The target is a transcription elongation factor GreA/GreB C-terminal domain-containing protein from Rhodobacterales: MTIVNLAQPPTGGDFRSIFARTAAETGFLLTANDRSGVERMLRHRGTKHAPNPALLNGLLRHKLRISQPAPEPVPPTLVVAGCHVTYMISGEGARSGTLVMSSVPVPGRLLVATLLGATLLGMRKMQKVPLLRDTGEIDTLVVLDVAPPPEFDAA

The starting design is a 65-residue minibinder: MTLKEIKEVIKEKLKEKGMSKYKNFEELVNDFSFFVIFSGPESKEEIEEEIDEYEEEFEEYLKEN

Folding the sequences together gives this model.
């Protein structure tokens, strides 16, 4: 028999303690580099070109709020900026792209400054999470694979 | 549920508890909406139960502003 909450310290009426417990349960992990990148993006209005910047800003702030620090060395299964991620949205086939800390669209790149990219950042391989769409609909997103960015030819 | 539906459930429940009078009410609704999306209440009833369970915490947060 496992006693799970008996020694937990009292929490006052702090709304943030609710988020802290939930953050541990969701399991999002951010590296220090990615956390800083998101903070810079928010500070410098890097989301201004999104279809709904207020919504994207809210999601990015939430991600910062609930994410735990990633362990070092960074697990190869963790979605970080620069990685190539393969993912699936419920009802669709698998798709992939390189996740980048940017707001400038380039074919083959997934921007952290999108609802999809912001959700992918800090997920782990085989993690399944809700995906908020620009329409307000909520789908399911799963990461199928994570790979480092392609290296240029070994010389 | 959609984001709009989630926000409406949260707003309605908090208004029933008299919390819409606080100036940061809309901010709380928005913040809690993301909690709901990612953290597990999957129905109107579950959202309302969560709000009932943490009523004092919601109100203390609102009073601090």
């Amino acid at each position: 028999m496992t006693i799970v909450n008996l020694a937990q310290p009292p929490t006052g009426g702090d709304f943030r303690s609710i988020f802290a417990r939930t953050a541990a349960e969701t399991g999002f992990l951010l590296t220090a580099n990615d956390r800083s990148g998101v903070e810079r993006m928010l500070r410098h209005r890097g989301t201004k070109h999104a279809p709904n910047p207020a919504l994207l800003n809210g999601l990015l702030r939430h991600k910062l709020r609930i994410s735990q620090p990633a362990p070092e060395p960074v697990p190869p299964t963790l979605v970080v900026a620069g990685c190539h991620v393969t993912y699936m949205i419920s009802g669709e086939g698998a798709r992939s792209g390189t996740l980048v800390m940017s707001s400038v669209p380039v074919p083959g790149r997934l921007l952290v400054a999108t609802l999809l990219g912001a959700t992918l950042l800090g997920m782990r391989k085989m993690q399944k999470v809700p995906l908020l769409r620009d329409t307000g609909e909520i789908d399911t997103l799963v990461v199928l694979d994570v790979a480092p960015p392609p290296e240029f030819d070994a010389a | 549920m959609t984001l709009k539906e989630i926000k409406e459930v949260i707003k309605e429940k908090l208004k029933e508890k008299g919390m819409s009078k606080y100036k940061n009410f809309e901010e709380l609704v928005n913040d809690f909406s993301f909690f709901v999306i990612f953290s597990g209440p999957e129905s109107k009833e579950e959202i309302e139960e969560e709000i009932d369970e943490y009523e004092e915490e919601f109100e203390e947060y609102l009073k601090e502003n």

The site is largely hydrophobic. The binder's second helix lays F34, I37 and F38 against a surface that includes target F28, L55, L59, H62, P130, L132 and I138, while binder F35 meets target F19 and T22. The third helix covers target F15 and I18. All structures and binding effects here are computed, not measured.

Each round edits the parent sequence, the best design so far, and is compared with it.

## Round 1

Problem: Give a verdict on F34->Q/Y54->V: tighter, looser, or same binding?

Solution: Much looser, by prediction, so the parent sequence stays. Binder F34 lies against target L55, G58, L59 and H62, and binder Y54 against target I18. With both rings gone, the binder cannot be placed reliably. A polar glutamine probably suits the leucine-lined patch poorly, but either edit could be responsible.

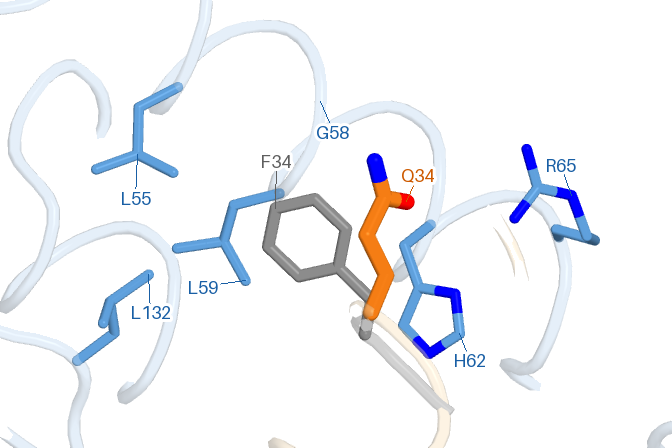
F34->Q with target L55, G58, L59 and H62, showing the old side chain in gray, the new in orange and target residues in blue. Each close-up shows one of several predicted models, with close polar atoms joined by dashes; the text follows the consensus of the predictions, so the two can differ.

## Round 2

Problem: Does F32->E/E57->A weaken the binder's hold on the target?

Solution: Yes, the predicted hold is greatly reduced, and the edits are dropped. Binder F32 grazes target F15 and F19, and binder E57 rests against target I18. The variant has no dependable placement. Adding charge beside aromatic rings and trimming a contacting side chain could both contribute.

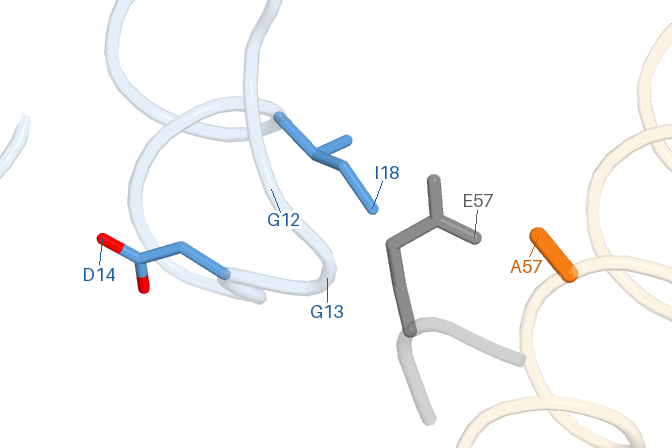
E57->A, laid onto the parent's pose, with target G13, D14 and I18.

## Round 3

Problem: Any binding benefit from F35->Y/F58->V?

Solution: No predicted benefit and no real harm, so the parent sequence stays. Binder Y35 keeps the old ring's contact with target F19 and trades T22 for I18. Binder V58 still reaches target F15, suggesting that a smaller hydrophobic group can serve there.

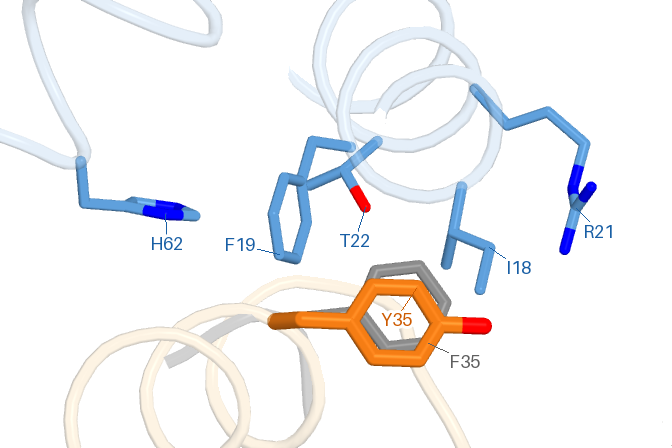
F35->Y with target I18, F19 and T22.

## Round 4

Problem: Is binding tighter, looser, or the same with F35->P/Y54->Q?

Solution: About the same in the prediction, and neither edit is kept. Binder P35 touches target F19 and H62 in place of F19 and T22, while binder Q54 retains target I18 and adds G13. Proline usually strains a helix, yet the pair is tolerated, so neither ring appears essential.

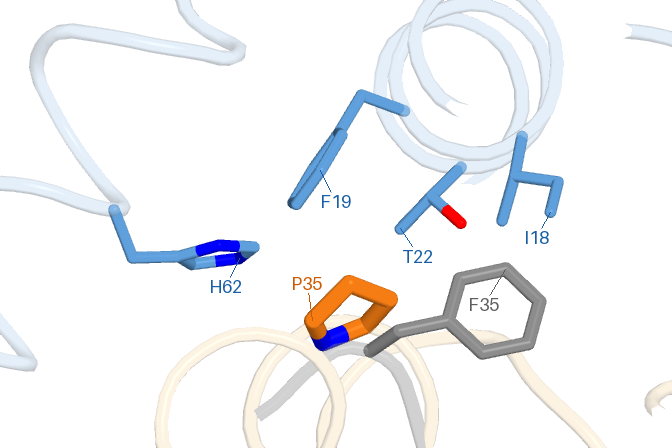
F35->P with target F19, T22 and H62.

## Round 5

Problem: Does E27->D/F35->N loosen the binder's grip?

Solution: No, the predicted grip becomes firmer, and both edits enter the parent sequence. Binder N35 stays against target F19 and hydrogen-bonds to T22, which phenylalanine's ring cannot do. Binder F32 also gains target I18. Position 27 makes no lasting contact before or after, so the asparagine is the likelier cause, though it is not tested alone.

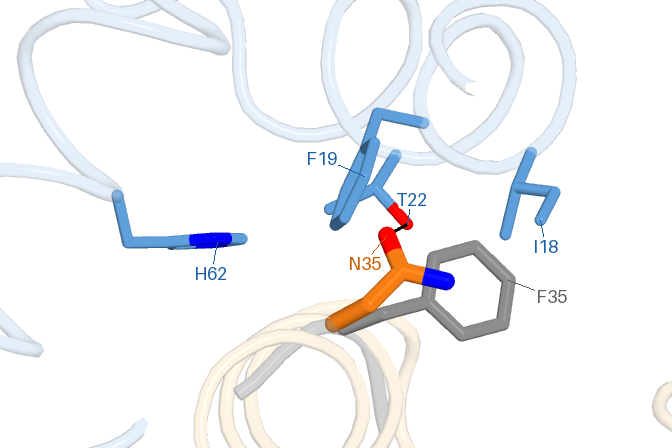
F35->N with target I18, F19 and T22.

## Round 6

Problem: Does binding gain anything from I6->V/F38->H?

Solution: Nothing; the pair is a large predicted liability and is discarded. Binder I6 only brushes target I138, but binder F38 nestles among target F28, L59, H62 and P130. The variant cannot be positioned with confidence. A smaller, more polar ring in that hydrophobic pocket is the main suspect, although valine could also disturb the binder's fold.

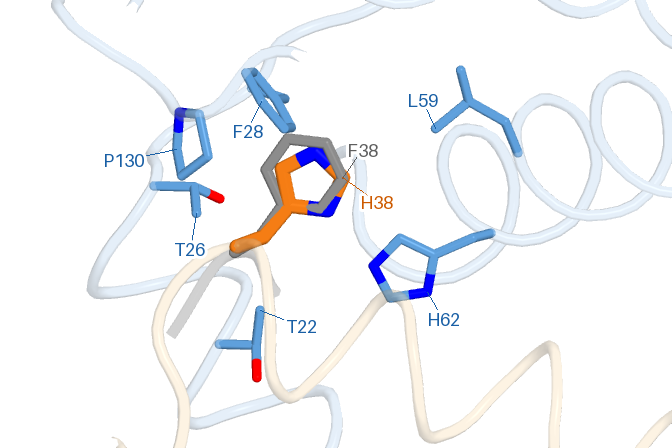
F38->H with target F28, L59, H62 and P130.

## Round 7

Problem: Give a verdict on F38->Y: tighter, looser, or same?

Solution: About the same, as modelled, so the parent sequence keeps F38. Tyrosine preserves the contacts with target F28, L59, H62 and P130, and binder I37 picks up target P130. The pocket seems to accept a hydroxyl on a six-membered ring without rewarding it.

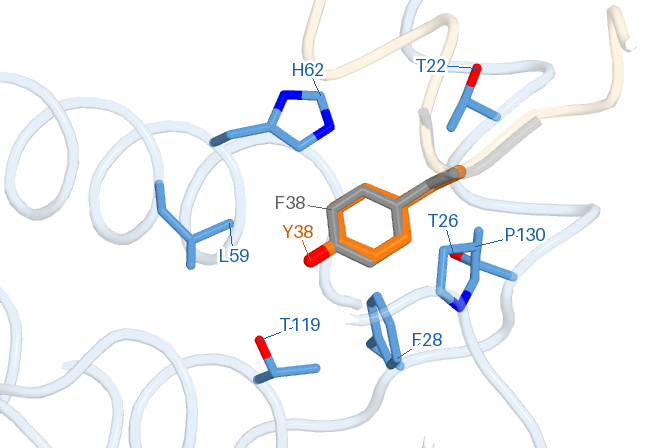
F38->Y with target F28, L59, H62 and P130.

## Round 8

Problem: Does L28->R reduce how well the binder holds on?

Solution: Yes, the computed hold is reduced, and the edit is dropped. Binder L28 leans on target F15, whereas arginine finds no stable partner. Binder F58 also loses target F15, and binder F32 loses target I18. New contacts from binder N35 and Y61 apparently fail to compensate, suggesting that position 28 prefers a hydrophobic side chain.

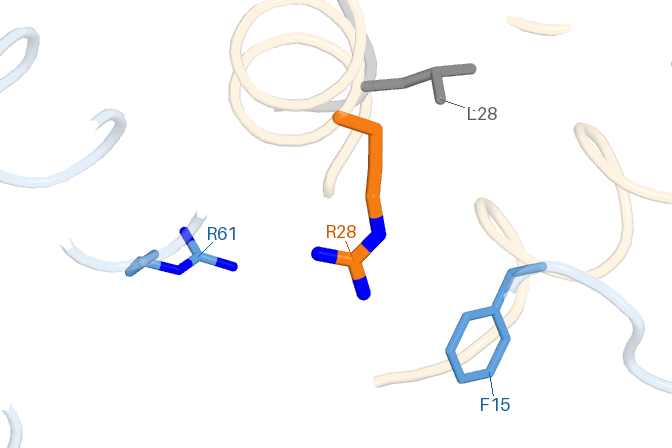
L28->R with target F15 and R61.

## Round 9

Problem: Any binding benefit from F34->H/N35->D?

Solution: None. The predicted penalty is large, and the parent sequence stands. Binder F34 covers target L55, G58, L59, H62 and L132, while binder N35 hydrogen-bonds to target T22. No trustworthy placement survives. Histidine makes position 34 more polar, and aspartate replaces a hydrogen-bond donor with a charge beside target F19; either could be costly.

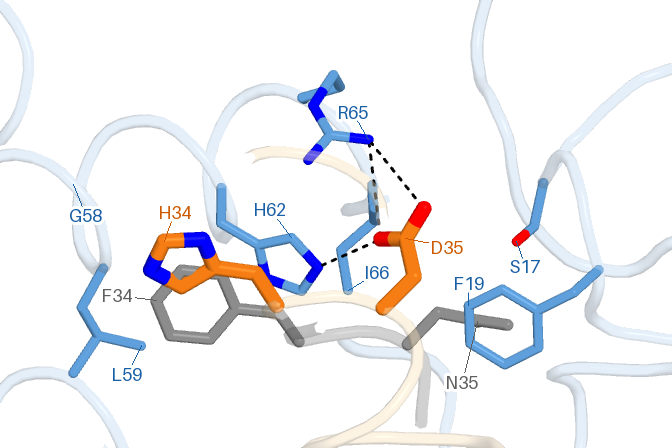
F34->H/N35->D with target F19, G58, L59 and H62.

## Round 10

Problem: Tighter, looser, or the same after P41->L/E46->M?

Solution: Tighter, by prediction, and both edits are carried forward. Neither binder position, 41 in a loop or 46 in the third helix, contacts the target consistently before or after. Binder N35 even loses its hydrogen bond to target T22, and binder F58 loses target F15. The contacts do not explain the gain.

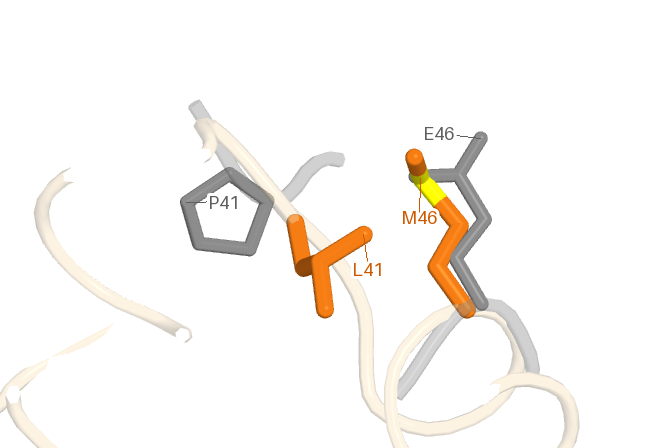
P41->L/E46->M, with no target residue close enough to be drawn.

## Round 11

Problem: Does S39->L weaken the hold?

Solution: No, the modelled hold becomes firmer, and L39 joins the parent sequence. Serine, in the second helix, scarcely reaches target T22; leucine lies against target R21, T22 and E25. Binder N35 regains its hydrogen bond to target T22, though binder F38 loses target P130. Leucine probably helps by covering the carbon-rich parts of these polar side chains.

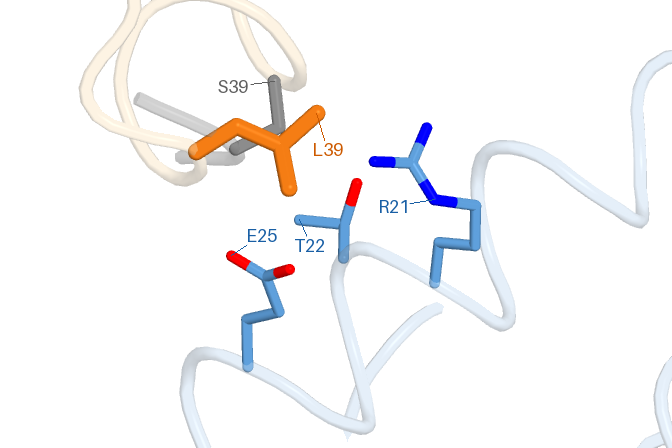
S39->L with target R21, T22 and E25.

## Round 12

Problem: Is there a binding benefit from N35->Y?

Solution: No, it is a large predicted liability, so N35 stays. Tyrosine touches target I18 and F19 but gives up the hydrogen bond to T22. The binder moves, separating its L3 from target L55 and its L39 from target T22. Since Y35 is tolerated in round 3, the cost probably depends on the surroundings, which now include the bulkier binder L39.

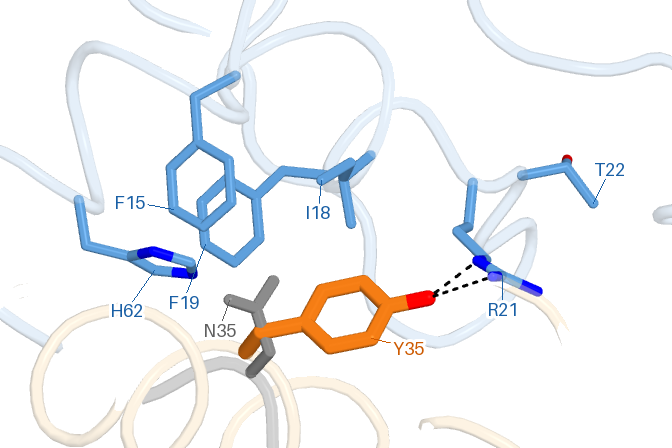
N35->Y with target I18, F19 and T22.

## Round 13

Problem: Give a verdict on N35->K/E60->P: tighter, looser, or same?

Solution: Much looser in the prediction, and both edits are dropped. Binder K35 abandons target F19 and T22 for H62, and binder P60 loses glutamate's faint contact with target D14. The binder settles differently, gaining a salt bridge from its D31 to target R61 but pulling its L39 off target T22 and E25. Lysine may fit poorly, or proline may distort the third helix.

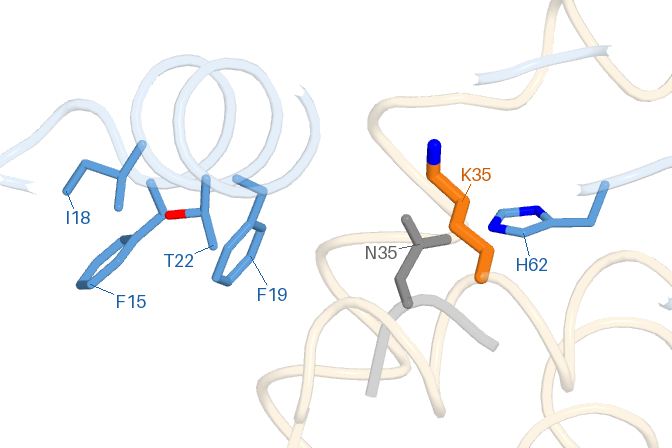
N35->K with target F19, T22 and H62.

## Round 14

Problem: Does I37->R/E57->D loosen the binder's grip?

Solution: Yes, the predicted grip is far weaker, and the parent sequence stands. Binder I37 sits against target L132 and I138, and binder E57 against target F15 and I18. The variant's placement is unreliable. Arginine brings charge to a hydrophobic patch, while aspartate has less reach and favors helices less than glutamate; their effects cannot be separated.

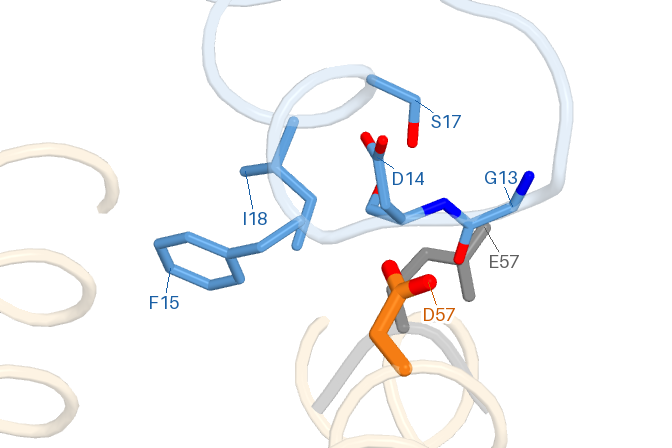
E57->D, laid onto the parent's pose, with target F15 and I18.

## Round 15

Problem: Any binding benefit from L28->M/E42->D?

Solution: Yes, a predicted benefit, and both edits are kept. The binder repositions, with its M28 meeting target F19 where leucine meets F15. Binder F32 also gains target F19, and binder N35 trades its hydrogen bond to target T22 for one to the F19 backbone. Flexible, hydrophobic methionine plausibly suits this aromatic surface, though binder D42, in a loop off the interface, may contribute indirectly.

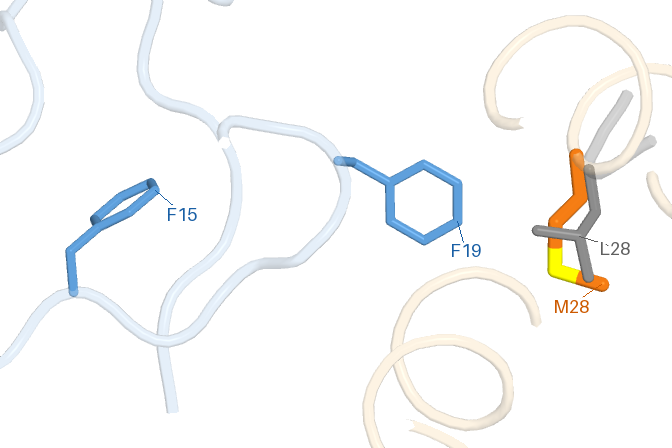
L28->M with target F15 and F19.

## Round 16

Problem: Is binding tighter, looser, or the same with I37->L/L39->N?

Solution: Much looser, as computed, so neither edit is kept. Binder L37 retains target P130 and I138 but loses L132. Binder N39 keeps target T22 and hydrogen-bonds to the A23 backbone, but loses R21. Binder L3, E50 and E57 also shed contacts. The new hydrogen bond seems not to repay the lost packing, though neither edit is isolated.

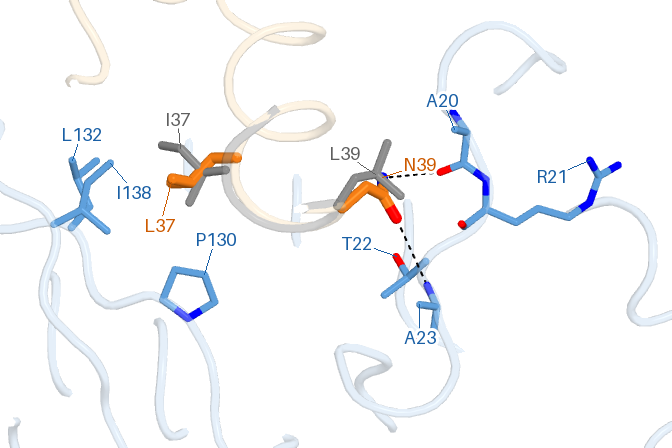
I37->L/L39->N with target R21, T22, A23, P130, L132 and I138.

## Round 17

Problem: Does F34->Q/L39->W reduce the binder's hold?

Solution: Yes, the predicted hold is greatly reduced, and the pair is discarded. The edits remove the ring lying against target L55, G58, L59 and H62 and add bulk beside target R21 and T22. As with the earlier polar replacements of binder F34, no credible placement emerges.

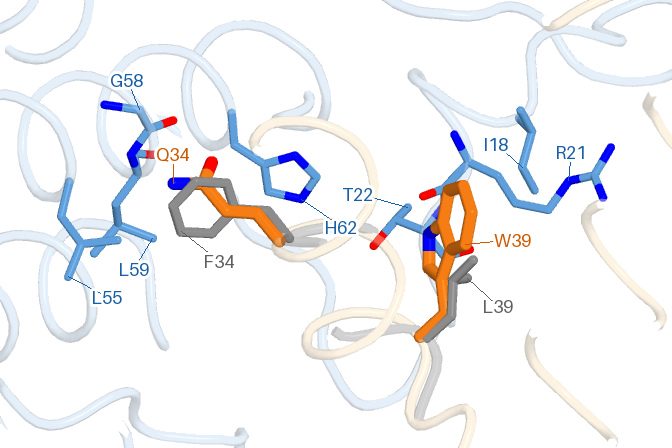
F34->Q/L39->W, laid onto the parent's pose, with target R21, T22, L55, L59 and H62.

## Round 18

Problem: Any binding benefit from L39->W alone?

Solution: None. It is a predicted liability, so L39 stays. Tryptophan keeps target R21 and T22, adds A23 and hydrogen-bonds to the R21 backbone. However, binder N35 loses target H62, and hydrogen bonds from binder F38 to target T26 and binder Y54 to target R21 disappear. The large ring probably displaces its neighbors. This milder loss also implicates F34->Q in the deeper one of round 17.

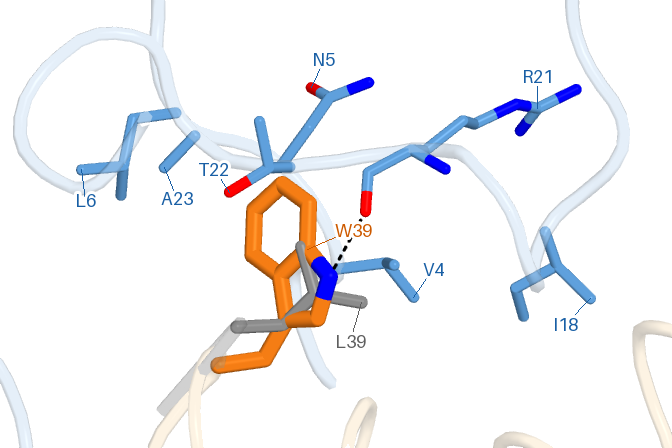
L39->W with target R21, T22 and A23.

## Round 19

Problem: Give a verdict on T2->K/S33->I: tighter, looser, or same?

Solution: Tighter, by prediction, and both edits are kept. Binder T2 only skims target G136, E137 and I138, whereas lysine forms a salt bridge with E137. Binder I33 reaches target L55, where serine has no lasting contact. Binder D27 and D31 gain salt bridges to target R61, while binder E50 loses one to target R21. Both edits complement their partners, so neither can claim sole credit.

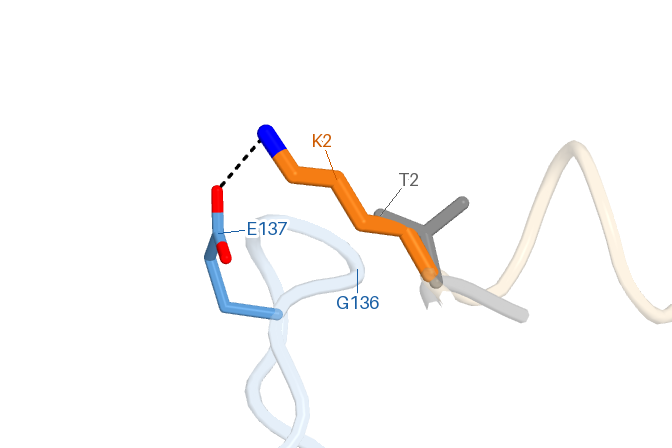
T2->K with target G136 and E137.

## What the target wants

The best design overall comes from round 19: MKLKEIKEVIKEKLKEKGMSKYKNFEDMVNDFIFNVIFLGLDSKEMIEEEIDEYEEEFEEYLKEN

It carries T2->K/E27->D/L28->M/S33->I/F35->N/S39->L/P41->L/E42->D/E46->M. Its predicted binding is far better than the starting design's, and its interface is modelled with confidence.

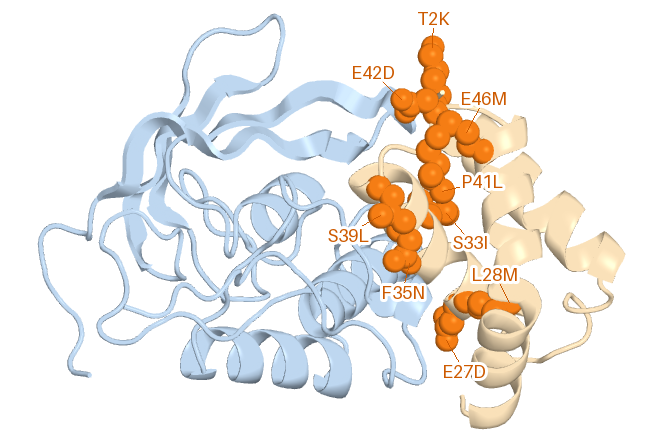
The final complex, with the target in pale blue, the binder in pale orange and side chains that differ from the start as orange spheres.

The predictions favor a hydrophobic core on the binder's second helix: F34 against target L55, G58, L59 and H62; I37 against target P130, L132 and I138; and phenylalanine or tyrosine at 38 in the pocket around target F28. Binder L3 and I33 extend this surface over target L55.

Beside the core, they favor a compact asparagine at binder position 35, which ends up hydrogen-bonding to the backbone of target I18, F19 and R21, and a medium-sized hydrophobic leucine at 39. Binder M28, F32, F58 and Y61 gather around target F19, while binder E50, Y54 and E57 cover target I18. At the rim, the favored design matches charges: binder K2 with target E137, binder D27 and D31 with target R61, and binder D31 with target R65.

The predictions disfavor arginine at binder position 28, tryptophan at 39, and tyrosine at 35 alongside L39. Glutamine or histidine at 34, arginine at 37 and histidine at 38 also look best avoided, although each is tested only with another edit.